User: The target is a DUF2750 domain-containing protein from Desulfuromonadia, possibly just one domain of it, and the binder is a nanobody.

Target sequence: MSIEYLGEKVFLQESKDAAQVWVLRGTHKNIYAMELDKTGFSLPVWSSEEKAADFVKNARPIGQKYKPEAVPLGVFSQTWLSDQSMAIAELQINPDGKSTRVLVITKEEFWSIQA

Starting nanobody: QVQLQESGGGLVMTGGSLRLSCAVSGRTSEIVAIAWFRQAPGKEREFVSGMLWKSEITYSADSVKDRFTISRDKTKNTVYLQMNSLKPEDTAVYYCAASVEFYPDDMWSEGNMNYWGQGTQVTVSS

Predicted structure:
């Protein structure tokens, strides 16, 4: 079992147990995300406030503009990951702001934990 | 900053077609999304069709989704709105707008657009 697979399991279980995910919210209600060529947005998410806070500490330019915010799992899965109004193609899970390698899951993989 | 200039409006008969253009200039690298809005007399401005800037994924309001197509020519930095099967209720001033931020739960609200063009009039006669 790879370290990547274990990291995915930890993220999914912690988010389910807390019934929320953490994102980075800016001052205009905007959300930190990266647009990918041709596929939509890659959205960083965290399974805990501590992990999100560590990211903004390590990624200083981002931490100057954005703060961690919790989003209830129901709102996140039903509204943000909806096909009707959003183009989130993937989730970057628990990035630490130090490593060049970031674990990603699809929104379909995220929905599998909700079932 | 970002500057937007619309063109291509005019008078067209019901069932006809028009193509609107939005010339985009300035700091185009900061754009996240670009959209067309319209405002009929006495009505609030409403979303028509939008495009994510880098990925070019498109969205349209239900009232126009089978008739209007947003597209982009990267070589000219121009965004188009192809309007087919036009109806009198499509009569409005059409605006090009751009957002520089991501709003996953409210992408196409006029309040989230940072830059606006001056508008171009489209009149559909019966």

What is the site like?

Advisor: It is mostly loops, within target stretches His28 to Phe41 and Gln84 to Ile88, along with Ala33, Glu35 and Phe41 in strands and Thr79 and Trp80 in a helix. The nanobody, numbered sequentially, meets it mainly through CDR2 and CDR3. The structures are computed, and every effect on binding comes from a calculated interface score rather than an experiment. Each design is compared with the reference, the best one so far.

User: What does S55A+F102L do to the starting nanobody?

Advisor: The pair is predicted to be damaging. In the reference, CDR2's Ser55 hydrogen-bonds to target Glu35 and lies against Lys38. CDR3's Phe102 rests among target Ile31, Ala33, Phe41 and Ile88, its backbone bonded to that of Ile31. The variant has no reliable pose. Leucine may fill that hydrophobic patch less well, but this design cannot separate the swaps.

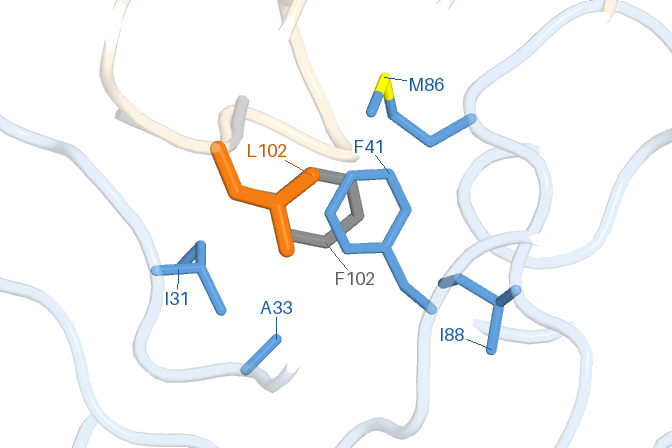
F102L in close-up, with the old side chain gray, the new one orange, and target Ile31, Ala33, Phe41, Met86 and Ile88 blue. Here and below, any dashes link polar atoms that lie close in one sampled model; the text goes by what most predictions agree on, which may be fewer bonds.

User: And L52F+F102G?

Advisor: Computed binding goes down sharply, and the nanobody cannot be placed with confidence. Leu52 in CDR2 and Phe102 both touch target Phe41 in the reference. Glycine removes the side chain at 102 altogether, and a new ring at 52 evidently does not make up for it; it could even add crowding.

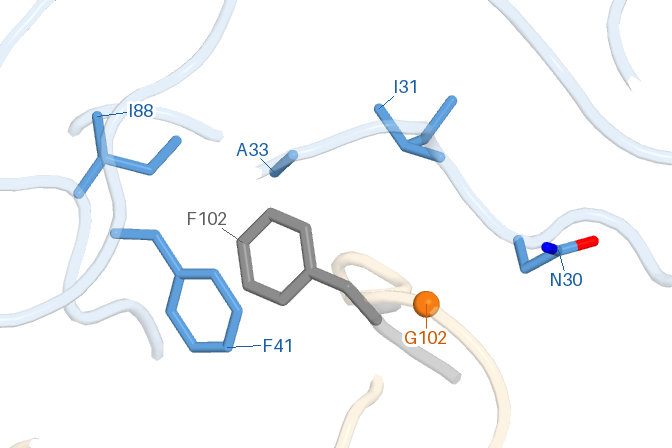
F102G, laid onto the earlier design's pose, with target Asn30, Ile31, Ala33, Phe41 and Ile88.

User: What about V100E?

Advisor: It is superior by the score and becomes the reference. Neither valine nor glutamate at this CDR3 position keeps a steady contact with the target. However, binder Pro104 gains a backbone-to-backbone hydrogen bond with target Met86. The swap may shift how the loop sits, though the contacts do not show how.

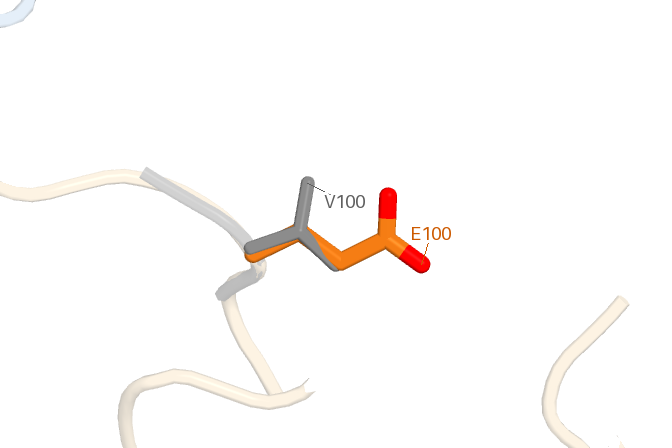
V100E, with no target residue close enough to be drawn.

User: How does S55H+P104D compare?

Advisor: Predicted binding is much weaker, with no trustworthy pose. Binder Ser55 has been bonding to target Glu35, while Pro104 in CDR3 nestles against target Ile31 and Trp80. Histidine adds bulk beside an acidic and basic stretch of loop, and aspartate puts a charge against nonpolar groups while freeing a backbone that proline restrains. Either could be responsible.

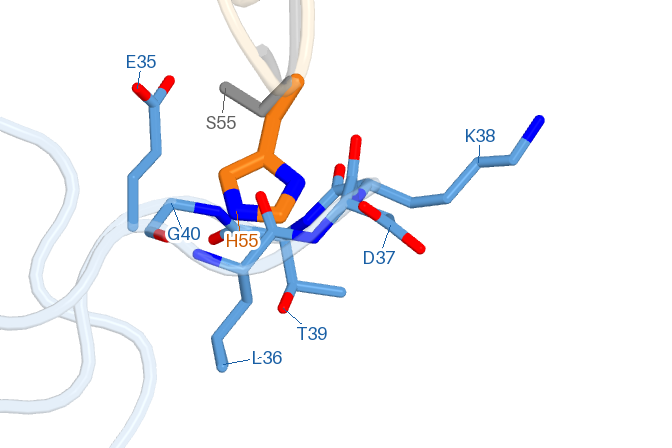
S55H, laid onto the earlier design's pose, with target residues Glu35 through Gly40.

User: What happens with L52R?

Advisor: This swap is predicted to be severely damaging. Binder Leu52 sits against target Phe41 and Met86, and with arginine there, no convincing complex emerges. A long, charged side chain is probably hard to accommodate against those hydrophobic neighbours.

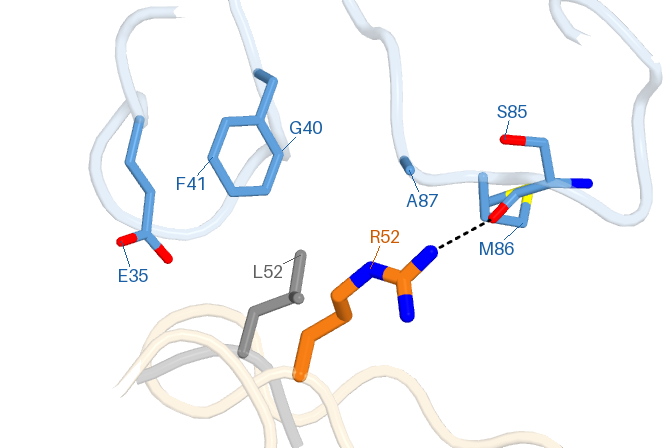
L52R, with target Glu35, Gly40, Phe41, Ser85, Met86 and Ala87.

User: And L52V+D105E?

Advisor: Computed binding goes up, and both swaps join the reference. Val52 keeps the contact with target Phe41 but lets go of Met86. In CDR3, Glu105 stays against target Trp80, as aspartate does, and adds a salt bridge to target Arg25, plausibly through its longer reach.

Nearby, binder Ser55 trades its bonds to target Glu35 for a backbone bond with Asp37, binder Lys54 loses touch with target Leu36, and the Pro104 backbone bonds to target Ser85. Neither swap can be credited alone.

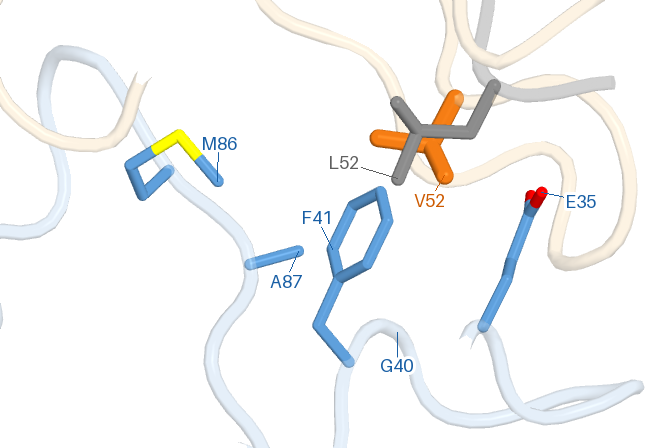
L52V, with target Glu35, Gly40, Phe41, Met86 and Ala87.

User: What does E101L+P104M do?

Advisor: It is inferior by the score. In CDR3, Leu101 touches target His28 and Asn30 but cannot make glutamate's hydrogen bond to His28. Met104 keeps target Trp80 and reaches Met86 and Ile88, while giving up proline's contact with Ile31 and backbone bond to Ser85. Binder Glu105 also comes off Trp80. The added nonpolar contacts apparently fail to repay the lost bonds or loop stiffness.

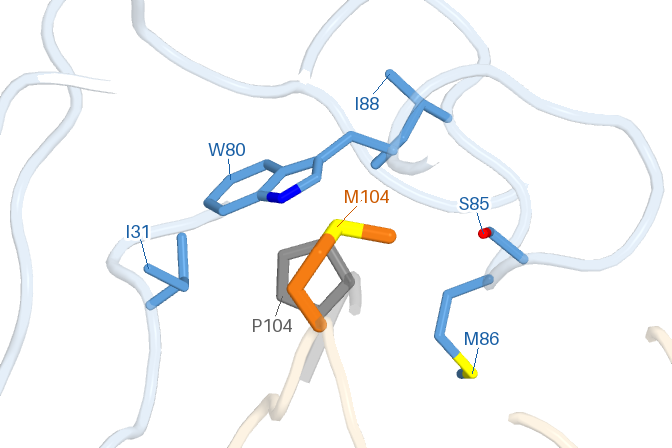
P104M, with target Ile31, Trp80, Ser85, Met86 and Ile88.

User: How about D106G?

Advisor: Predicted binding is weaker. This CDR3 position has no lasting target contact as either residue, yet the backbone bond between binder Ser55 and target Asp37 disappears. Glycine may loosen the loop, but the contacts offer no direct explanation.

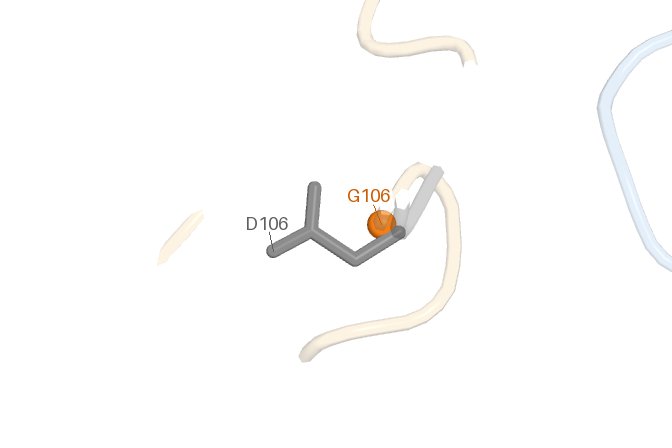
D106G, with no target residue near enough to be shown.

User: And F102E+Y103R?

Advisor: Computed binding goes down steeply, leaving the pose uncertain. In the reference, binder Phe102 is surrounded by target Ile31, Ala33, Phe41, Met86 and Ile88, and its CDR3 neighbour Tyr103 lies along target Lys29 and Asn30. Glutamate would bury a charge, and arginine would bring a positive group near Lys29. Both look unfavorable, though their shares are unknown.

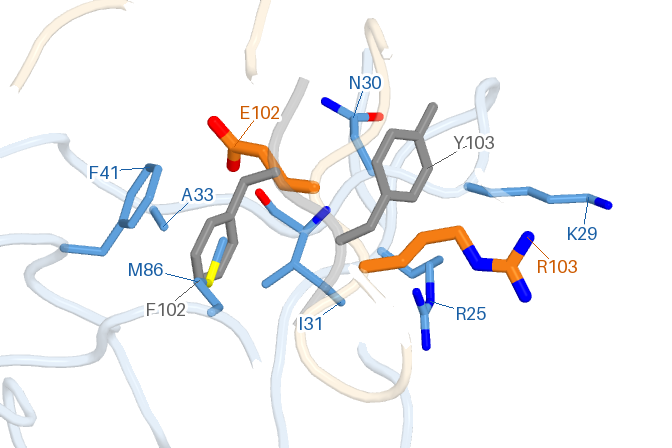
F102E and Y103R, with target Arg25, Lys29, Asn30, Ile31, Ala33, Phe41 and Met86.

User: What about P104N?

Advisor: It is far inferior by the score, and no dependable pose is found. Binder Pro104 offers a rigid, nonpolar ring to target Ile31 and Trp80, and asparagine is neither rigid nor nonpolar. The designs with aspartate and methionine here also fall behind, the methionine one less so. Those carry other swaps, but the pattern suggests that both properties matter.

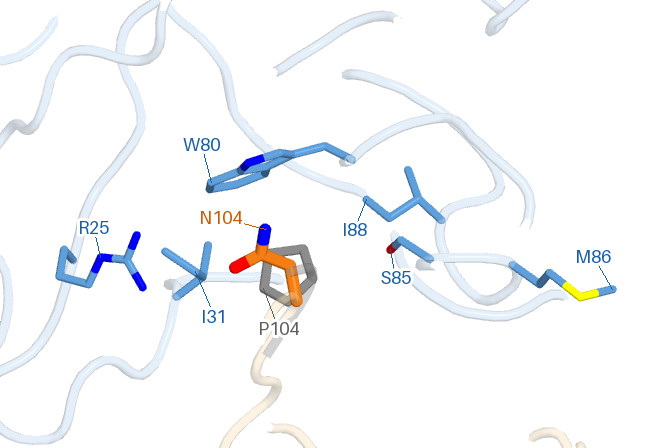
P104N, with target Arg25, Ile31, Trp80, Ser85, Met86 and Ile88.

User: How does E101D+M107Q fare?

Advisor: The pair is predicted to be advantageous and is carried forward. The shorter Asp101 hydrogen-bonds to target Asn30 in place of His28. Gln107, also in CDR3, keeps methionine's contact with target Met86 and adds a backbone hydrogen bond to Ser85.

Binder Val52 now reaches Met86, and Glu105 touches target Thr79 and bonds to Trp80. Against that, Glu105 loses its salt bridge to Arg25, Pro104 its bond to Ser85, and binder Ile57 its contact with target Ala87. The gain may come from this overall resettling, and cannot be assigned to one swap.

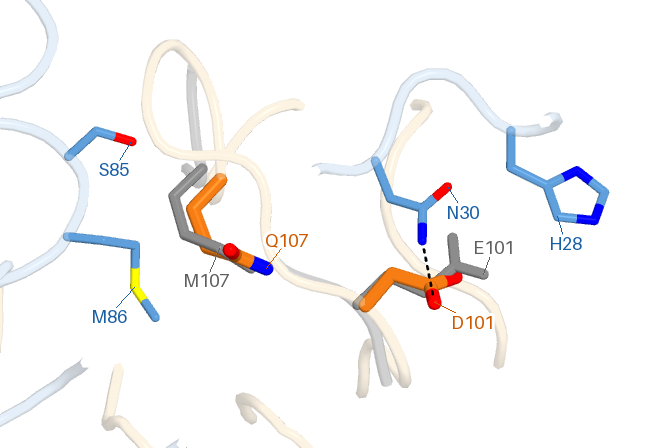
E101D and M107Q, with target His28, Asn30, Ser85 and Met86.

User: What does S55A do by itself?

Advisor: It is predicted to be tolerated, with essentially no change, so the reference keeps serine. Ala55 retains both the backbone bond with target Asp37 and the contact with Lys38, neither of which needs a hydroxyl. Elsewhere, bonds to target Ser85 move from binder Asp106 and Gln107 to Tyr59 and Pro104, and Tyr59 leaves target Gln84. This hints that F102L drives the drop in the first design, although Ser55 has different contacts there.

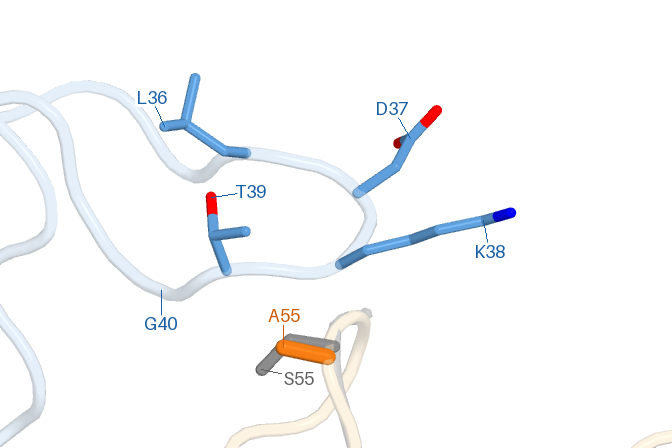
S55A, with target Leu36, Asp37, Lys38, Thr39 and Gly40.

User: And Y59I?

Advisor: Predicted binding is weaker. Tyr59 in CDR2 stretches along target Gln84, Ser85 and Met86 and hydrogen-bonds to the Ala87 backbone. Isoleucine, shorter and without a hydroxyl, keeps only Gln84. Binder Glu105 regains Arg25 but loses Thr79 and its bond to Trp80, and Asp106 loses its bond to Ser85. Binder Ile57 picks up Ala87, apparently too little to compensate.

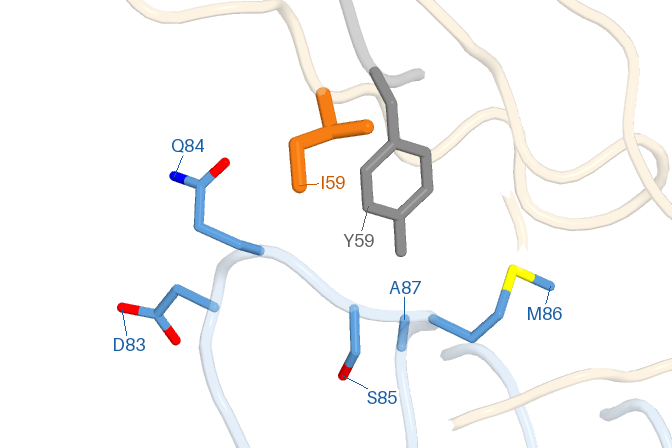
Y59I, with target Asp83, Gln84, Ser85, Met86 and Ala87.

User: What about E105Y?

Advisor: Computed binding goes up, making this the reference. Tyr105 lies against target Thr79 and Trp80 without glutamate's hydrogen bond to Trp80, so a broad aromatic face probably suits this helix better than an acid does. Binder Lys54 gains a salt bridge with target Asp37, and Pro104 a backbone bond with Met86. Meanwhile Tyr59 slips off Gln84 and Ser85, and Asp106 loses its bond to Ser85.

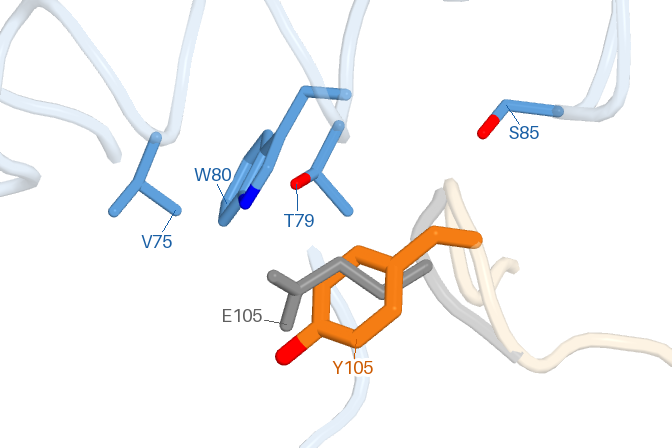
E105Y, with target Val75, Thr79, Trp80 and Ser85.

User: And F102N?

Advisor: It is predicted to be highly damaging, and the binding pose becomes unreliable. Asparagine could in principle keep the backbone bond with target Ile31, but its small polar side chain cannot cover Ile31, Ala33, Phe41, Met86 and Ile88 as phenylalanine does. As a lone swap, it shows the importance of binder Phe102 that the paired designs only suggest.

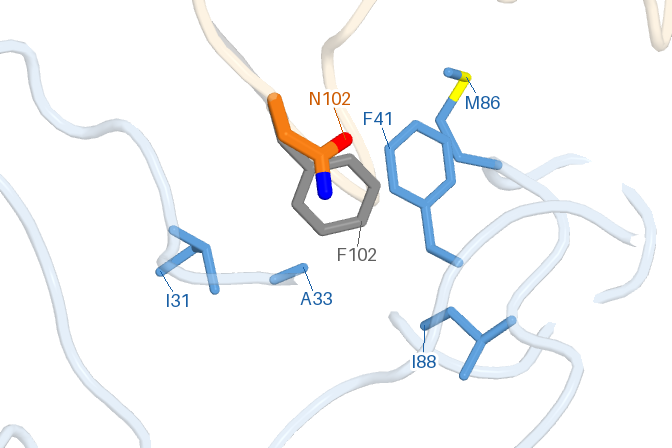
F102N, laid onto the earlier design's pose, with target Ile31, Ala33, Phe41, Met86 and Ile88.

User: Which design comes out best overall?

Advisor: The one carrying L52V+V100E+E101D+D105Y+M107Q relative to the start. Its predicted binding is much stronger, and its interface is modelled with confidence.

Final nanobody: QVQLQESGGGLVMTGGSLRLSCAVSGRTSEIVAIAWFRQAPGKEREFVSGMVWKSEITYSADSVKDRFTISRDKTKNTVYLQMNSLKPEDTAVYYCAASEDFYPYDQWSEGNMNYWGQGTQVTVSS

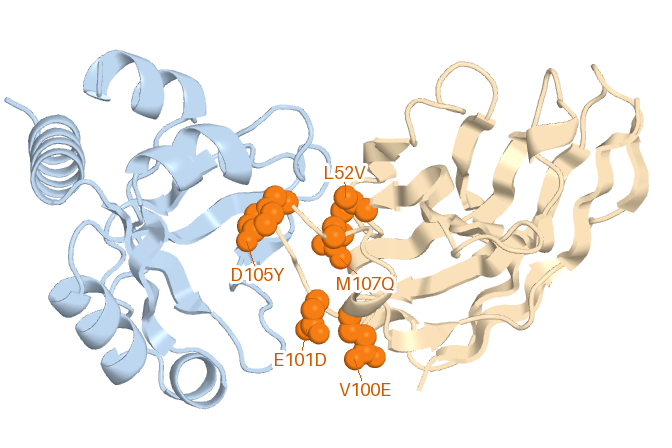
The whole final complex, with the target pale blue, the binder pale orange, and side chains that differ from the start as orange spheres.

User: So what does this target want from a binder?

Advisor: The predictions favor a hydrophobic centre built on CDR3. Binder Phe102 fills the patch formed by target Ile31, Ala33, Phe41, Met86 and Ile88, Pro104 sits against target Ile31 and Trp80, and an aromatic residue at 105 covers target Thr79 and Trp80. From CDR2, they favor a modest aliphatic side chain at 52 against target Phe41, and Tyr59 for its reach to the target's Ala87 backbone.

Polar groups suit the rim, with binder Asp101 at target Asn30 and binder Lys54 at target Asp37. Gln107 fits beside target Met86, though it and Asp101 are only assessed together. Position 55 accepts serine or alanine, and Glu100 and Asp106 are preferred, apparently for indirect reasons.

The predictions argue against smaller or polar residues at 102, replacing Pro104, arginine at 52, isoleucine at 59 and glycine at 106.